Mutating a minibinder against the nucleotidase YjjG

The starting design is a helical minibinder of 66 residues that rests mainly through its second and third helices on the pyrimidine 5'-nucleotidase YjjG from Anaerostipes. All structures and outcomes here are computed predictions of the interface and its quality, and none has been tested by experiment.

Target sequence: MAILFDVDDTLYDVSIPFCSACDKVFKEKYSIPSIDLFLAGRIHDIPVVDRIRKAFSKFGIQITESEVMEFHEVYRGEQTKITLTEGMKNVLEFCRQEGIFTGIITNGFSRAQWNKVKSLHLEEWIPRSHIIVSGDEGVRKPDPGIFKLAEQRFGLDMKDTWFIGDTYATDICGAIAAGWKSIWLNRRQDILPDGKTSPDYTVSDEEGLLNILLSK

Starting binder sequence: GVDFKDAFEEILKQQVEDFDDMEEAFDNYLKRHGLDDFDSPEEKKKAFRRFFFFFLRQYAKRFNLN

Backbone model:
Amino acid sequence: MAILFDVDDTLYDVSIPFCSACDKVFKEKYSIPSIDLFLAGRIHDIPVVDRIRKAFSKFGIQITESEVMEFHEVYRGEQTKITLTEGMKNVLEFCRQEGIFTGIITNGFSRAQWNKVKSLHLEEWIPRSHIIVSGDEGVRKPDPGIFKLAEQRFGLDMKDTWFIGDTYATDICGAIAAGWKSIWLNRRQDILPDGKTSPDYTVSDEEGLLNILLSK
Amino acid sequence: GVDFKDAFEEILKQQVEDFDDMEEAFDNYLKRHGLDDFDSPEEKKKAFRRFFFFFLRQYAKRFNLN
């Protein structure tokens, strides 16, 4: 049995560094709660600088280029303070105690993702050699090629390999296309698109995830 | 100097799942093209800041975010 994880919004809550940066940059200038900005800007596959502008535009506000630059700098700083959720610490500790192979497949730039690995202290549970960053490989989720790369590199049996991630379009689609088993950690209660293949399991939190792993 | 329009076009063509670190995107461009030859970290930071504002304007134009 092998279990590989996504990082962003799977191992840690991405809203925390986003909202902290919003509070530091915008709280005294604008009355919009930072969680409302996060939810309004929850748009995948676009630059953070465009997400914050689009979030404010939904409230009829056009922020300045200097404010966008300041947000980017502060947000980068807040990302150095990210921590594993307590639930994911429990999941990773369970895997370590049971001798379950664990690894990571994460999309993003090399330096950005390795900084997250460092900030989360992931190497306490998951060796650096078990971590695959799309920016290092030139291929990304949902392309099954990055999953097959992990399979070959680690000697995984696809029939007994699980991918756990929060994003259906990349994590779950990619795992299914690679013939892996999948658990959708659907924290944000996203709707499964019509006509799409269901993951093997869907859970809303780490307690549900741990219950599935304990049943194996 | 660095051709910011060329940098913008090349960076924008990358798979852009998460541009959390625009400075890394710019650094990668500089390294690929042998342009990472600034006199000081301060001069490189200035170049990045000019590129960042250029990127914001070009992105808004490209995608009609006026």
């Amino acid at each position: 049995m092998a279990i590989l994880f996504d990082v962003d919004d799977t191992l840690y809550d991405v809203s925390i560094p986003f909202c902290s940066a919003c509070d530091k940059v915008f709280k005294e200038k604008y009355s919009i709660p930072s969680i409302d900005l996060f939810l309004a800007g929850r748009i995948h596959d676009i630059p953070v600088v465009d997400r914050i502008r689009k979030a404010f535009s939904k409230f009829g506000i056009q922020i300045t280029e200097s404010e966008v630059m300041e947000f980017h700098e502060v947000y980068r700083g807040e990302q150095t303070k990210i921590t594993l959720t307590e639930g994911m610490k429990n999941v990773l500790e369970f895997c370590r105690q049971e001798g379950i192979f664990t690894g990571i497949i994460t999309n993003g730039f090399s330096r950005a993702q390795w900084n997250k690995v460092k900030s989360l202290h992931l190497e306490e549970w998951i060796p650096r050699s078990h971590i695959i960053v799309s920016g290092d490989e030139g291929v990304r989720k949902p392309d099954p090629g990055i999953f097959k790369l992990a399979e070959q590199r680690f000697g995984l049996d696809m029939k007994d390999t699980w991918f756990i991630g929060d994003t259906y379009a990349t994590d779950i689609c990619g795992a299914i296309a690679a013939g892996w088993k999948s658990i959708w950690l659907n924290r944000r209660q996203d709707i499964l698109p019509d006509g799409k293949t269901s993951p093997d399991y869907t859970v809303s939190d780490e307690e549900g995830l741990l219950n599935i792993l304990l049943s194996k | 100097g660095v051709d910011f329009k060329d940098a913008f076009e090349e960076i924008l063509k990358q798979q852009v799942e998460d541009f959390d670190d625009m400075e890394e995107a710019f650094d990668n461009y500089l390294k690929r093209h042998g342009l990472d030859d600034f006199d000081s970290p301060e001069e490189k930071k200035k170049a990045f800041r000019r590129f960042f504002f250029f990127f914001l304007r070009q992105y808004a134009k490209r995608f009609n975010l006026n």

The binder's second helix brings acidic side chains to a basic surface. Its Asp20 pairs with target Arg76, and its Glu24 and Asp27 with target Arg111, while Ala25 lies against target Phe109. On the third helix, Phe52, Phe53 and Leu56 cover a largely nonpolar patch formed by target Val49, Val68, Met69 and His72, flanked by salt bridges from binder Arg49 and Arg57 to target Glu73 and Glu65. In the loop after the first helix, binder Gln15 hydrogen bonds to target Arg140. Each step mutates the best design so far, called the template.

Step 1 combines Glu17Asp and Phe19Lys, and the variant scores far below the starting design. In that design, loop residue Glu17 only grazes target Arg51 and Arg140, and Phe19, early in the second helix, has no consistent partner on the target. The variant cannot be placed on the target with confidence. Such sparse contacts do not explain so large a loss, and both mutations are discarded.

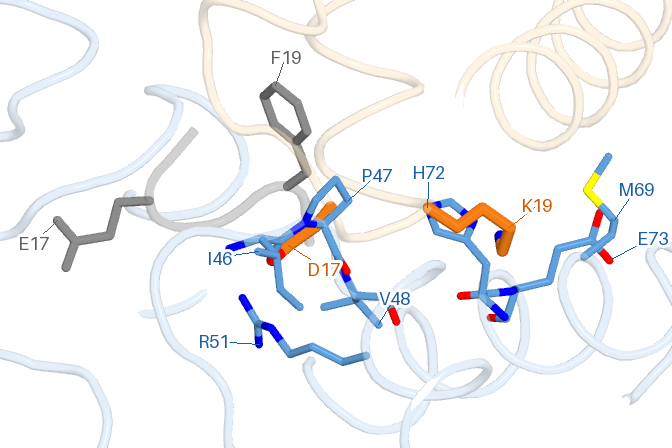
Glu17Asp and Phe19Lys laid onto the template's pose near target Arg51, Met69 and His72, with old side chains gray, new ones orange and target residues blue. Dashes in these pictures mark polar contacts in a single prediction; the text goes by what most predictions agree on, which may be fewer bonds.

Step 2, Phe52Tyr, scores above the template. The phenylalanine on the third helix touches target Val49, Val68, Met69 and His72. Tyrosine keeps the contact with Val49 and gives up the others, but its hydroxyl allows a hydrogen bond to the Val49 backbone, which plausibly fixes the ring more precisely. Elsewhere, binder Lys45 replaces Arg49 as the partner of target Glu73, and binder Phe53 reaches target Arg53. Tyr52 is carried forward, and in this new template it is binder Phe19 that lies against both Met69 and His72.

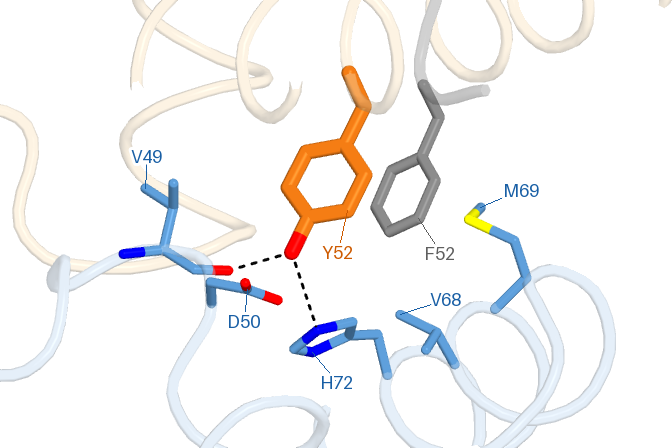
Phe52Tyr among target Val49, Asp50, Val68, Met69 and His72.

With Asp21Val, step 3 falls far below the new template. Asp21, on the second helix, leans against target Phe109, whereas the valine variant has no reliable pose. A nonpolar side chain might seem a good neighbor for an aromatic ring, but aspartate can accept hydrogen bonds and suits the first turn of a helix, and either property may be needed here.

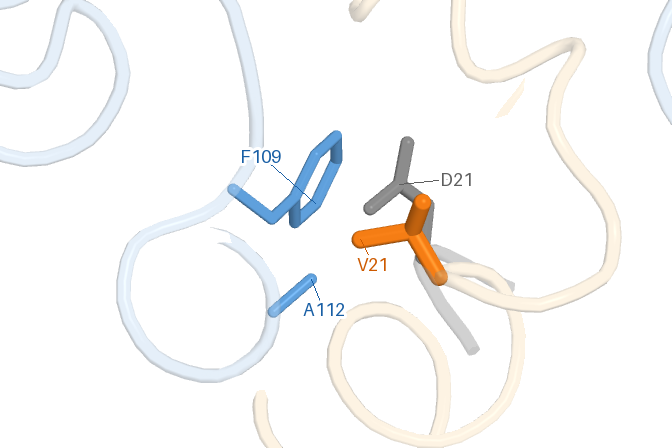
Asp21Val overlaid on the template's pose beside target Phe109 and Ala112.

Step 4 makes Glu23Tyr and also scores far below the template. Glu23 extends from the second helix to form a salt bridge with target Arg76. With tyrosine there, the binder's placement becomes uncertain, which suggests that a bulky neutral ring cannot stand in for the negative charge.

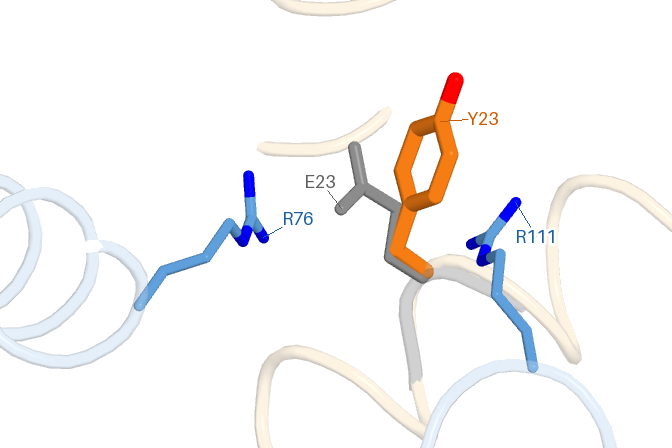
Glu23Tyr set onto the template's pose, with target Arg76 and Arg111.

Step 5 pairs Gln15Asn with the reversion Tyr52Phe, and the result scores below the template. Asparagine, a methylene shorter than glutamine, still touches target Arg140 but no longer hydrogen bonds to it. Phe52 returns to its nonpolar patch and loses the bond to the target's Val49 backbone. The binder shifts, its Val16 leaving target Phe109 for Ile46 and Pro47. The decline agrees with step 2, although Asn15 may share the blame.

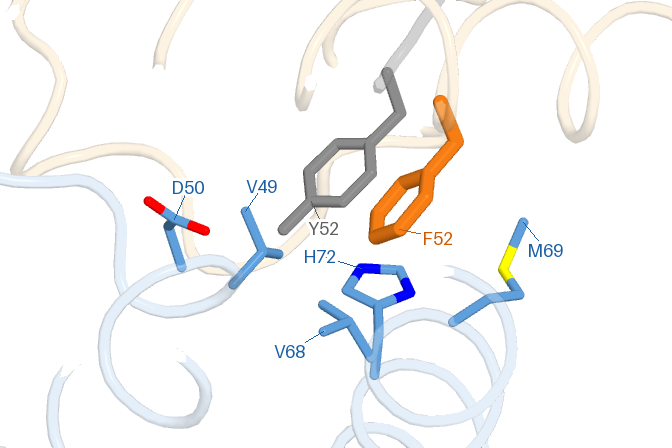
Tyr52Phe with target Val49, Asp50, Val68, Met69 and His72.

Gln15Pro and Asp21Asn together put step 6 far below the template. Pro15 stays against target Arg140 without the glutamine's hydrogen bond. Asn21 keeps the contact with target Phe109 and adds Ala112, but it carries no charge. The pose moves again, and binder Phe19 comes away from target Met69 and His72. A stiffened loop or the missing carboxylate could be responsible, and this pair cannot distinguish them.

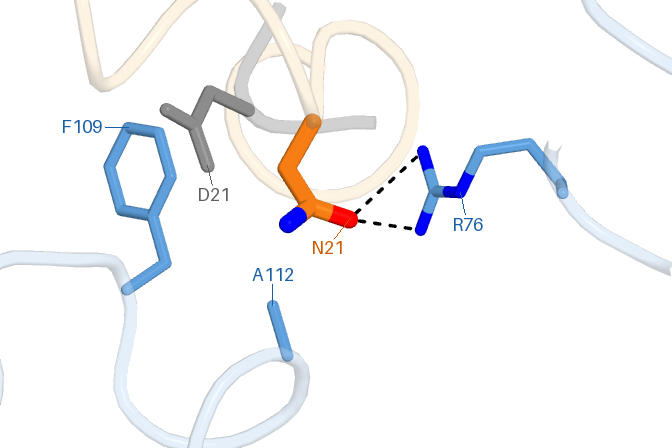
Asp21Asn near target Arg76, Phe109 and Ala112.

In step 7, Phe19Met and Asp21Glu score far below the template. The mutations replace the ring lying on target Met69 and His72 and lengthen the acid beside target Phe109, and no dependable pose emerges. One residue remains nonpolar and the other negative, so shape or reach probably matters at one or both positions.

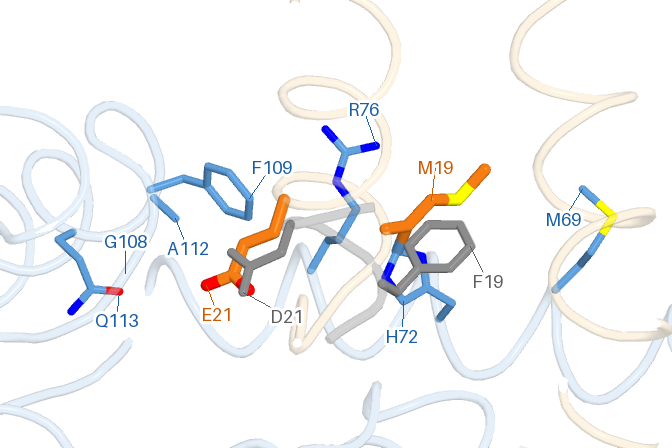
Phe19Met and Asp21Glu with target Met69, His72, Arg76 and Phe109.

Step 8 introduces Asp27Gln and Arg49Tyr and lands far below the template. Binder Asp27 normally pairs with target Arg111, while binder Arg49, on the third helix, rests on target Met69. The variant has no settled position on the target. Losing the salt bridge is a plausible cause, since glutamine is neutral, but the new ring may also fit poorly.

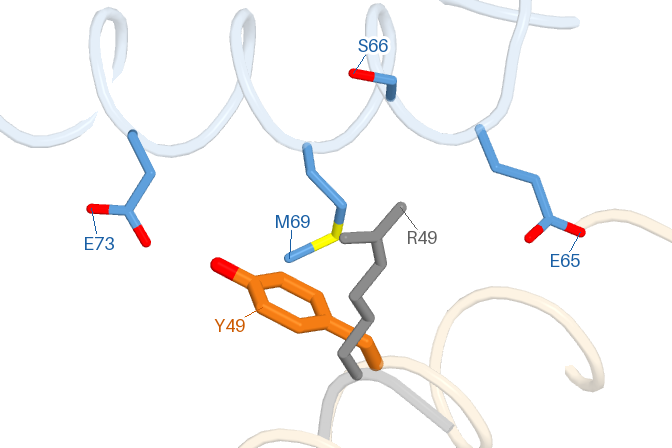
Arg49Tyr laid onto the template's pose near target Glu65, Met69 and Glu73.

Asp27Gln returns in step 9 with Leu65Trp, and the design again scores far below the template. Leu65, in the binder's tail, has no lasting target contact in the template, and the variant cannot be confidently positioned. The loss of the charge facing target Arg111 is shared with step 8, which casts suspicion on Gln27 without isolating it.

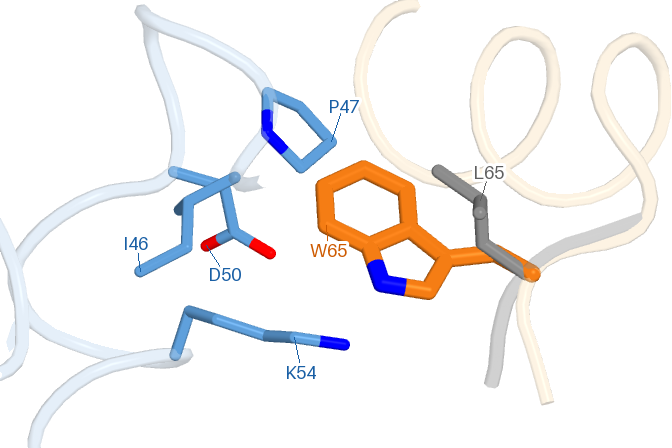
Leu65Trp overlaid on the template's pose near target Pro47, Asp50 and Lys54.

Step 10, Met22Phe with Arg57Tyr, comes out far below the template. Met22 reaches from the second helix to target Val49, and Arg57 on the third helix just brushes target Glu65. The variant's pose is too uncertain to interpret. A rigid ring may crowd the space that flexible methionine fills, or removing a positive charge near Glu65 may be costly.

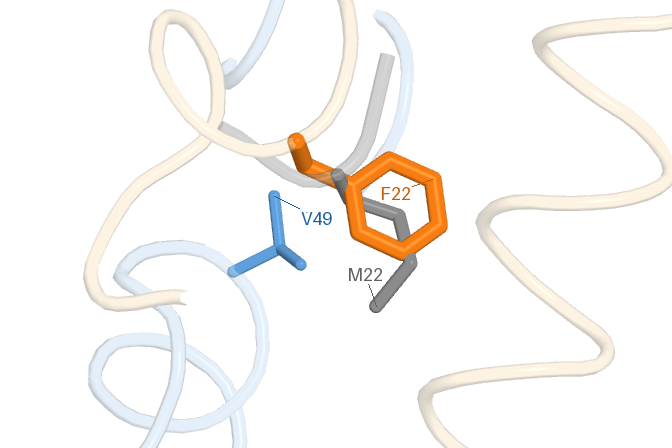
Met22Phe beside target Val49.

The mutations of step 11, Phe19Asp and Ala25Gly, score far below the template. Asp19 keeps none of the phenylalanine's hold on target Met69 and His72, and Gly25, lacking alanine's methyl group, hardly reaches target Phe109. Binder Tyr52 moves onto Met69 and His72 and loses its bond to the Val49 backbone, and the salt bridges to target Arg140 and Glu73 disappear. Both mutations remove nonpolar surface, and glycine may also loosen the second helix.

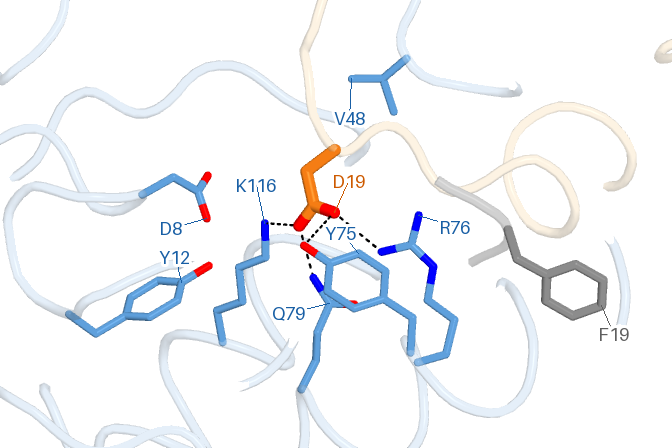
Phe19Asp, with the old binder laid onto the new pose, near target Tyr75, Arg76 and Gln79.

Asp20Gln alone takes step 12 far below the template. Asp20 shares target Arg76 with binder Glu23, and once it becomes a neutral amide the binder has no convincing placement. Together with step 4, this suggests that neither acid can cover for the other.

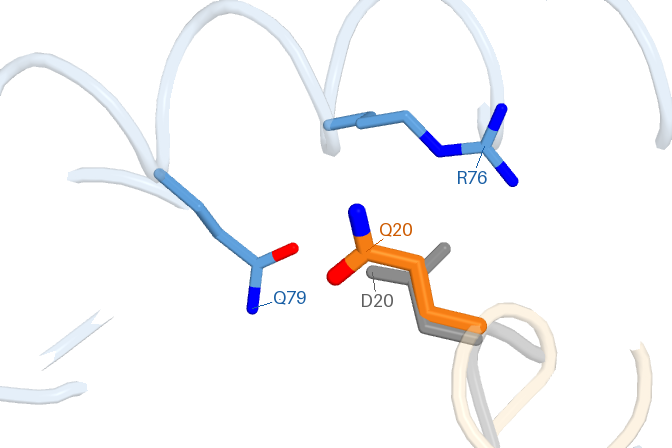
Asp20Gln set onto the template's pose beside target Arg76 and Gln79.

Step 13 tries Phe19Trp, which scores below the template. Tryptophan retains the contact with target His72 but loses Met69. The drop is milder than in the earlier variants that alter this position, consistent with a preference for an aromatic ring, although each of those carries a second mutation.

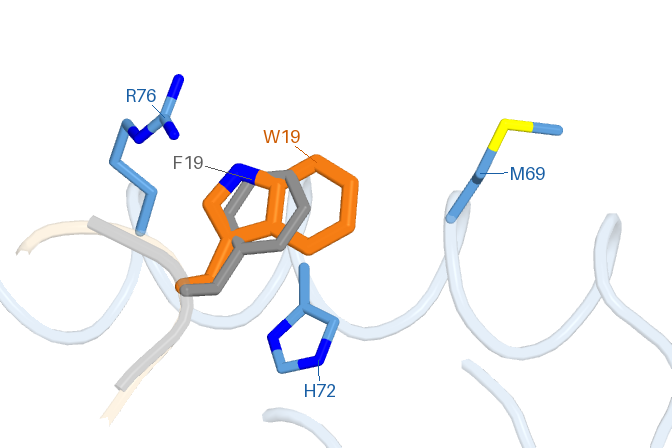
Phe19Trp with target Met69, His72 and Arg76.

In step 14, Glu24Ser and Asp27Ala leave the design far below the template. Glu24 lies along target Phe109 and Arg111 and hydrogen bonds to the Arg111 backbone, while Asp27 pairs with that arginine's side chain. The variant yields no trustworthy pose, probably because its short, neutral side chains offer neither the reach nor the charge.

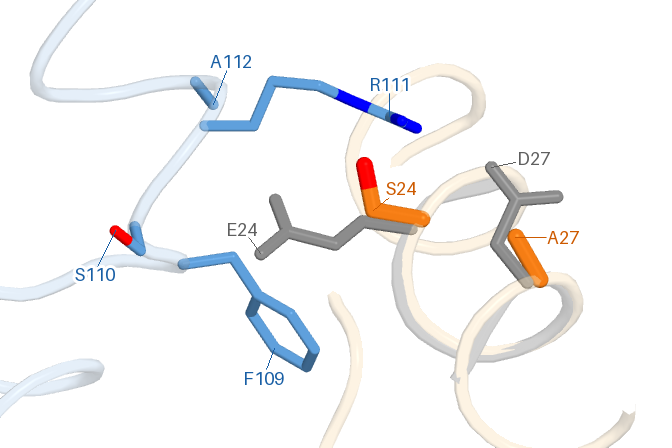
Glu24Ser and Asp27Ala laid onto the template's pose along target Phe109, Ser110, Arg111 and Ala112.

Step 15 combines Glu17Ser and Phe63Asn, and the variant scores above the template. Ser17 gives up the glutamate's salt bridge with target Arg140 and finds no regular partner. Position 63, on the third helix, has none before or after. Elsewhere, binder Gln15 now bonds to Arg140 through its own backbone, binder Tyr52 moves its hydrogen bond from the target's Val49 backbone to Asp50, and binder Met22 leaves Val49. The benefit appears to be indirect and cannot be assigned to either mutation alone. Both join Tyr52 in the template.

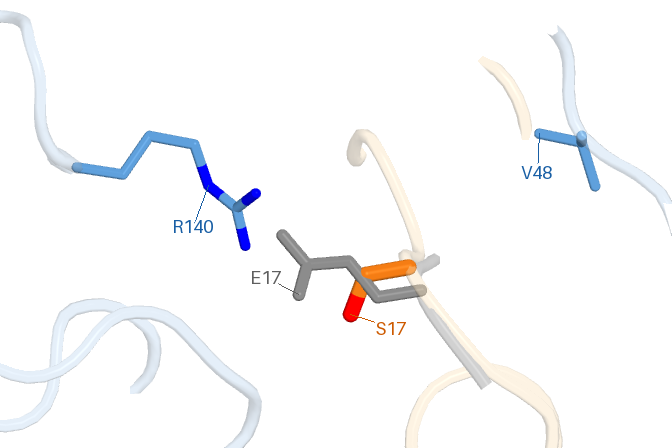
Glu17Ser near target Val48 and Arg140.

Made on its own in step 16, Phe19Met scores far below this updated template. Methionine still touches target Met69 and His72, yet hydrogen bonds vanish elsewhere: binder Gln15 to target Arg140, binder Asp21 to the target's Phe109 backbone, and binder Tyr52 to target Asp50. The flat, rigid ring may hold the binder at an angle that a flexible side chain cannot maintain.

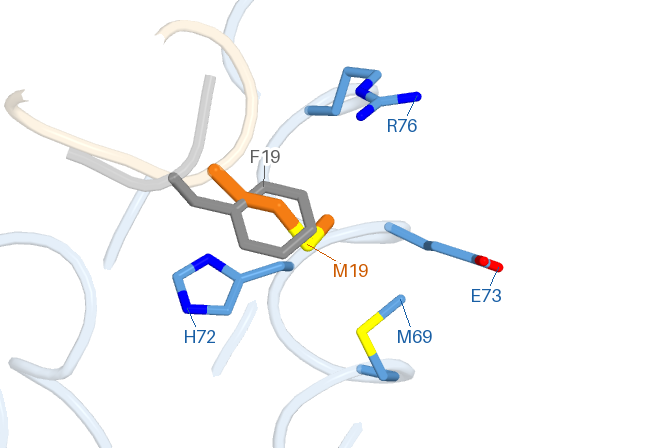
Phe19Met among target Met69, His72, Glu73 and Arg76.

Step 17, Asp21Leu, falls far below the template. Here Asp21 both touches target Phe109 and hydrogen bonds to its backbone. A leucine side chain cannot make that bond, and the variant has no well-defined pose. Valine, leucine and, in paired mutations, asparagine and glutamate all fare badly, which points to a need for a side chain that is both short and acidic.

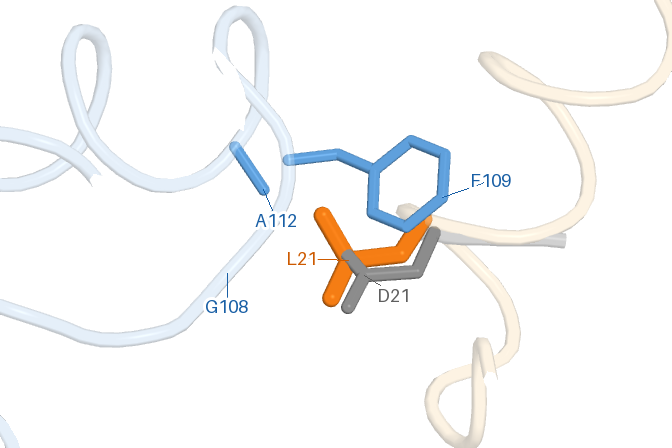
Asp21Leu overlaid on the template's pose beside target Gly108, Phe109 and Ala112.

The best design is the template from step 15, carrying Glu17Ser, Phe52Tyr and Phe63Asn. It scores far above the starting design, and its interface is predicted with confidence.

Final binder sequence: GVDFKDAFEEILKQQVSDFDDMEEAFDNYLKRHGLDDFDSPEEKKKAFRRFYFFFLRQYAKRNNLN

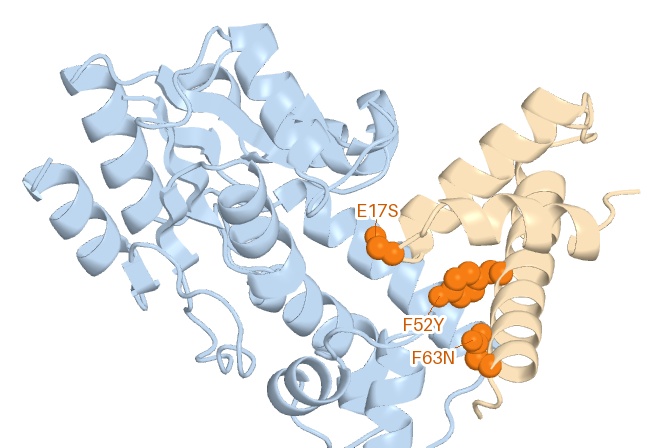
The whole final complex, with the target pale blue, the binder pale orange and the side chains that differ from the start as orange spheres.

Against this target, the predictions favor an acidic second helix, with Asp20 and Glu23 facing target Arg76, Asp27 facing Arg111, and Asp21 and Glu24 bonding to the backbone at Phe109 and Arg111. They favor phenylalanine at binder position 19 over target Met69 and His72, and tyrosine at position 52, where a hydroxyl can reach target Val49 or Asp50. Around these, binder Val16 and Ala25 touch target Phe109, and Phe53, Phe55, Leu56 and Tyr59 cover the nonpolar surface formed by target Pro47, Val48, Val49, Val68 and Met69. Binder Lys45 and Arg57 meet target Glu73 and Glu65, and Gln15 meets Arg140. Small polar residues at binder positions 17 and 63 are favored as a pair. The changes to avoid, by the same predictions, are neutralizing the acids that contact the target from the second helix and replacing Phe19, even with a residue that touches the same neighbors.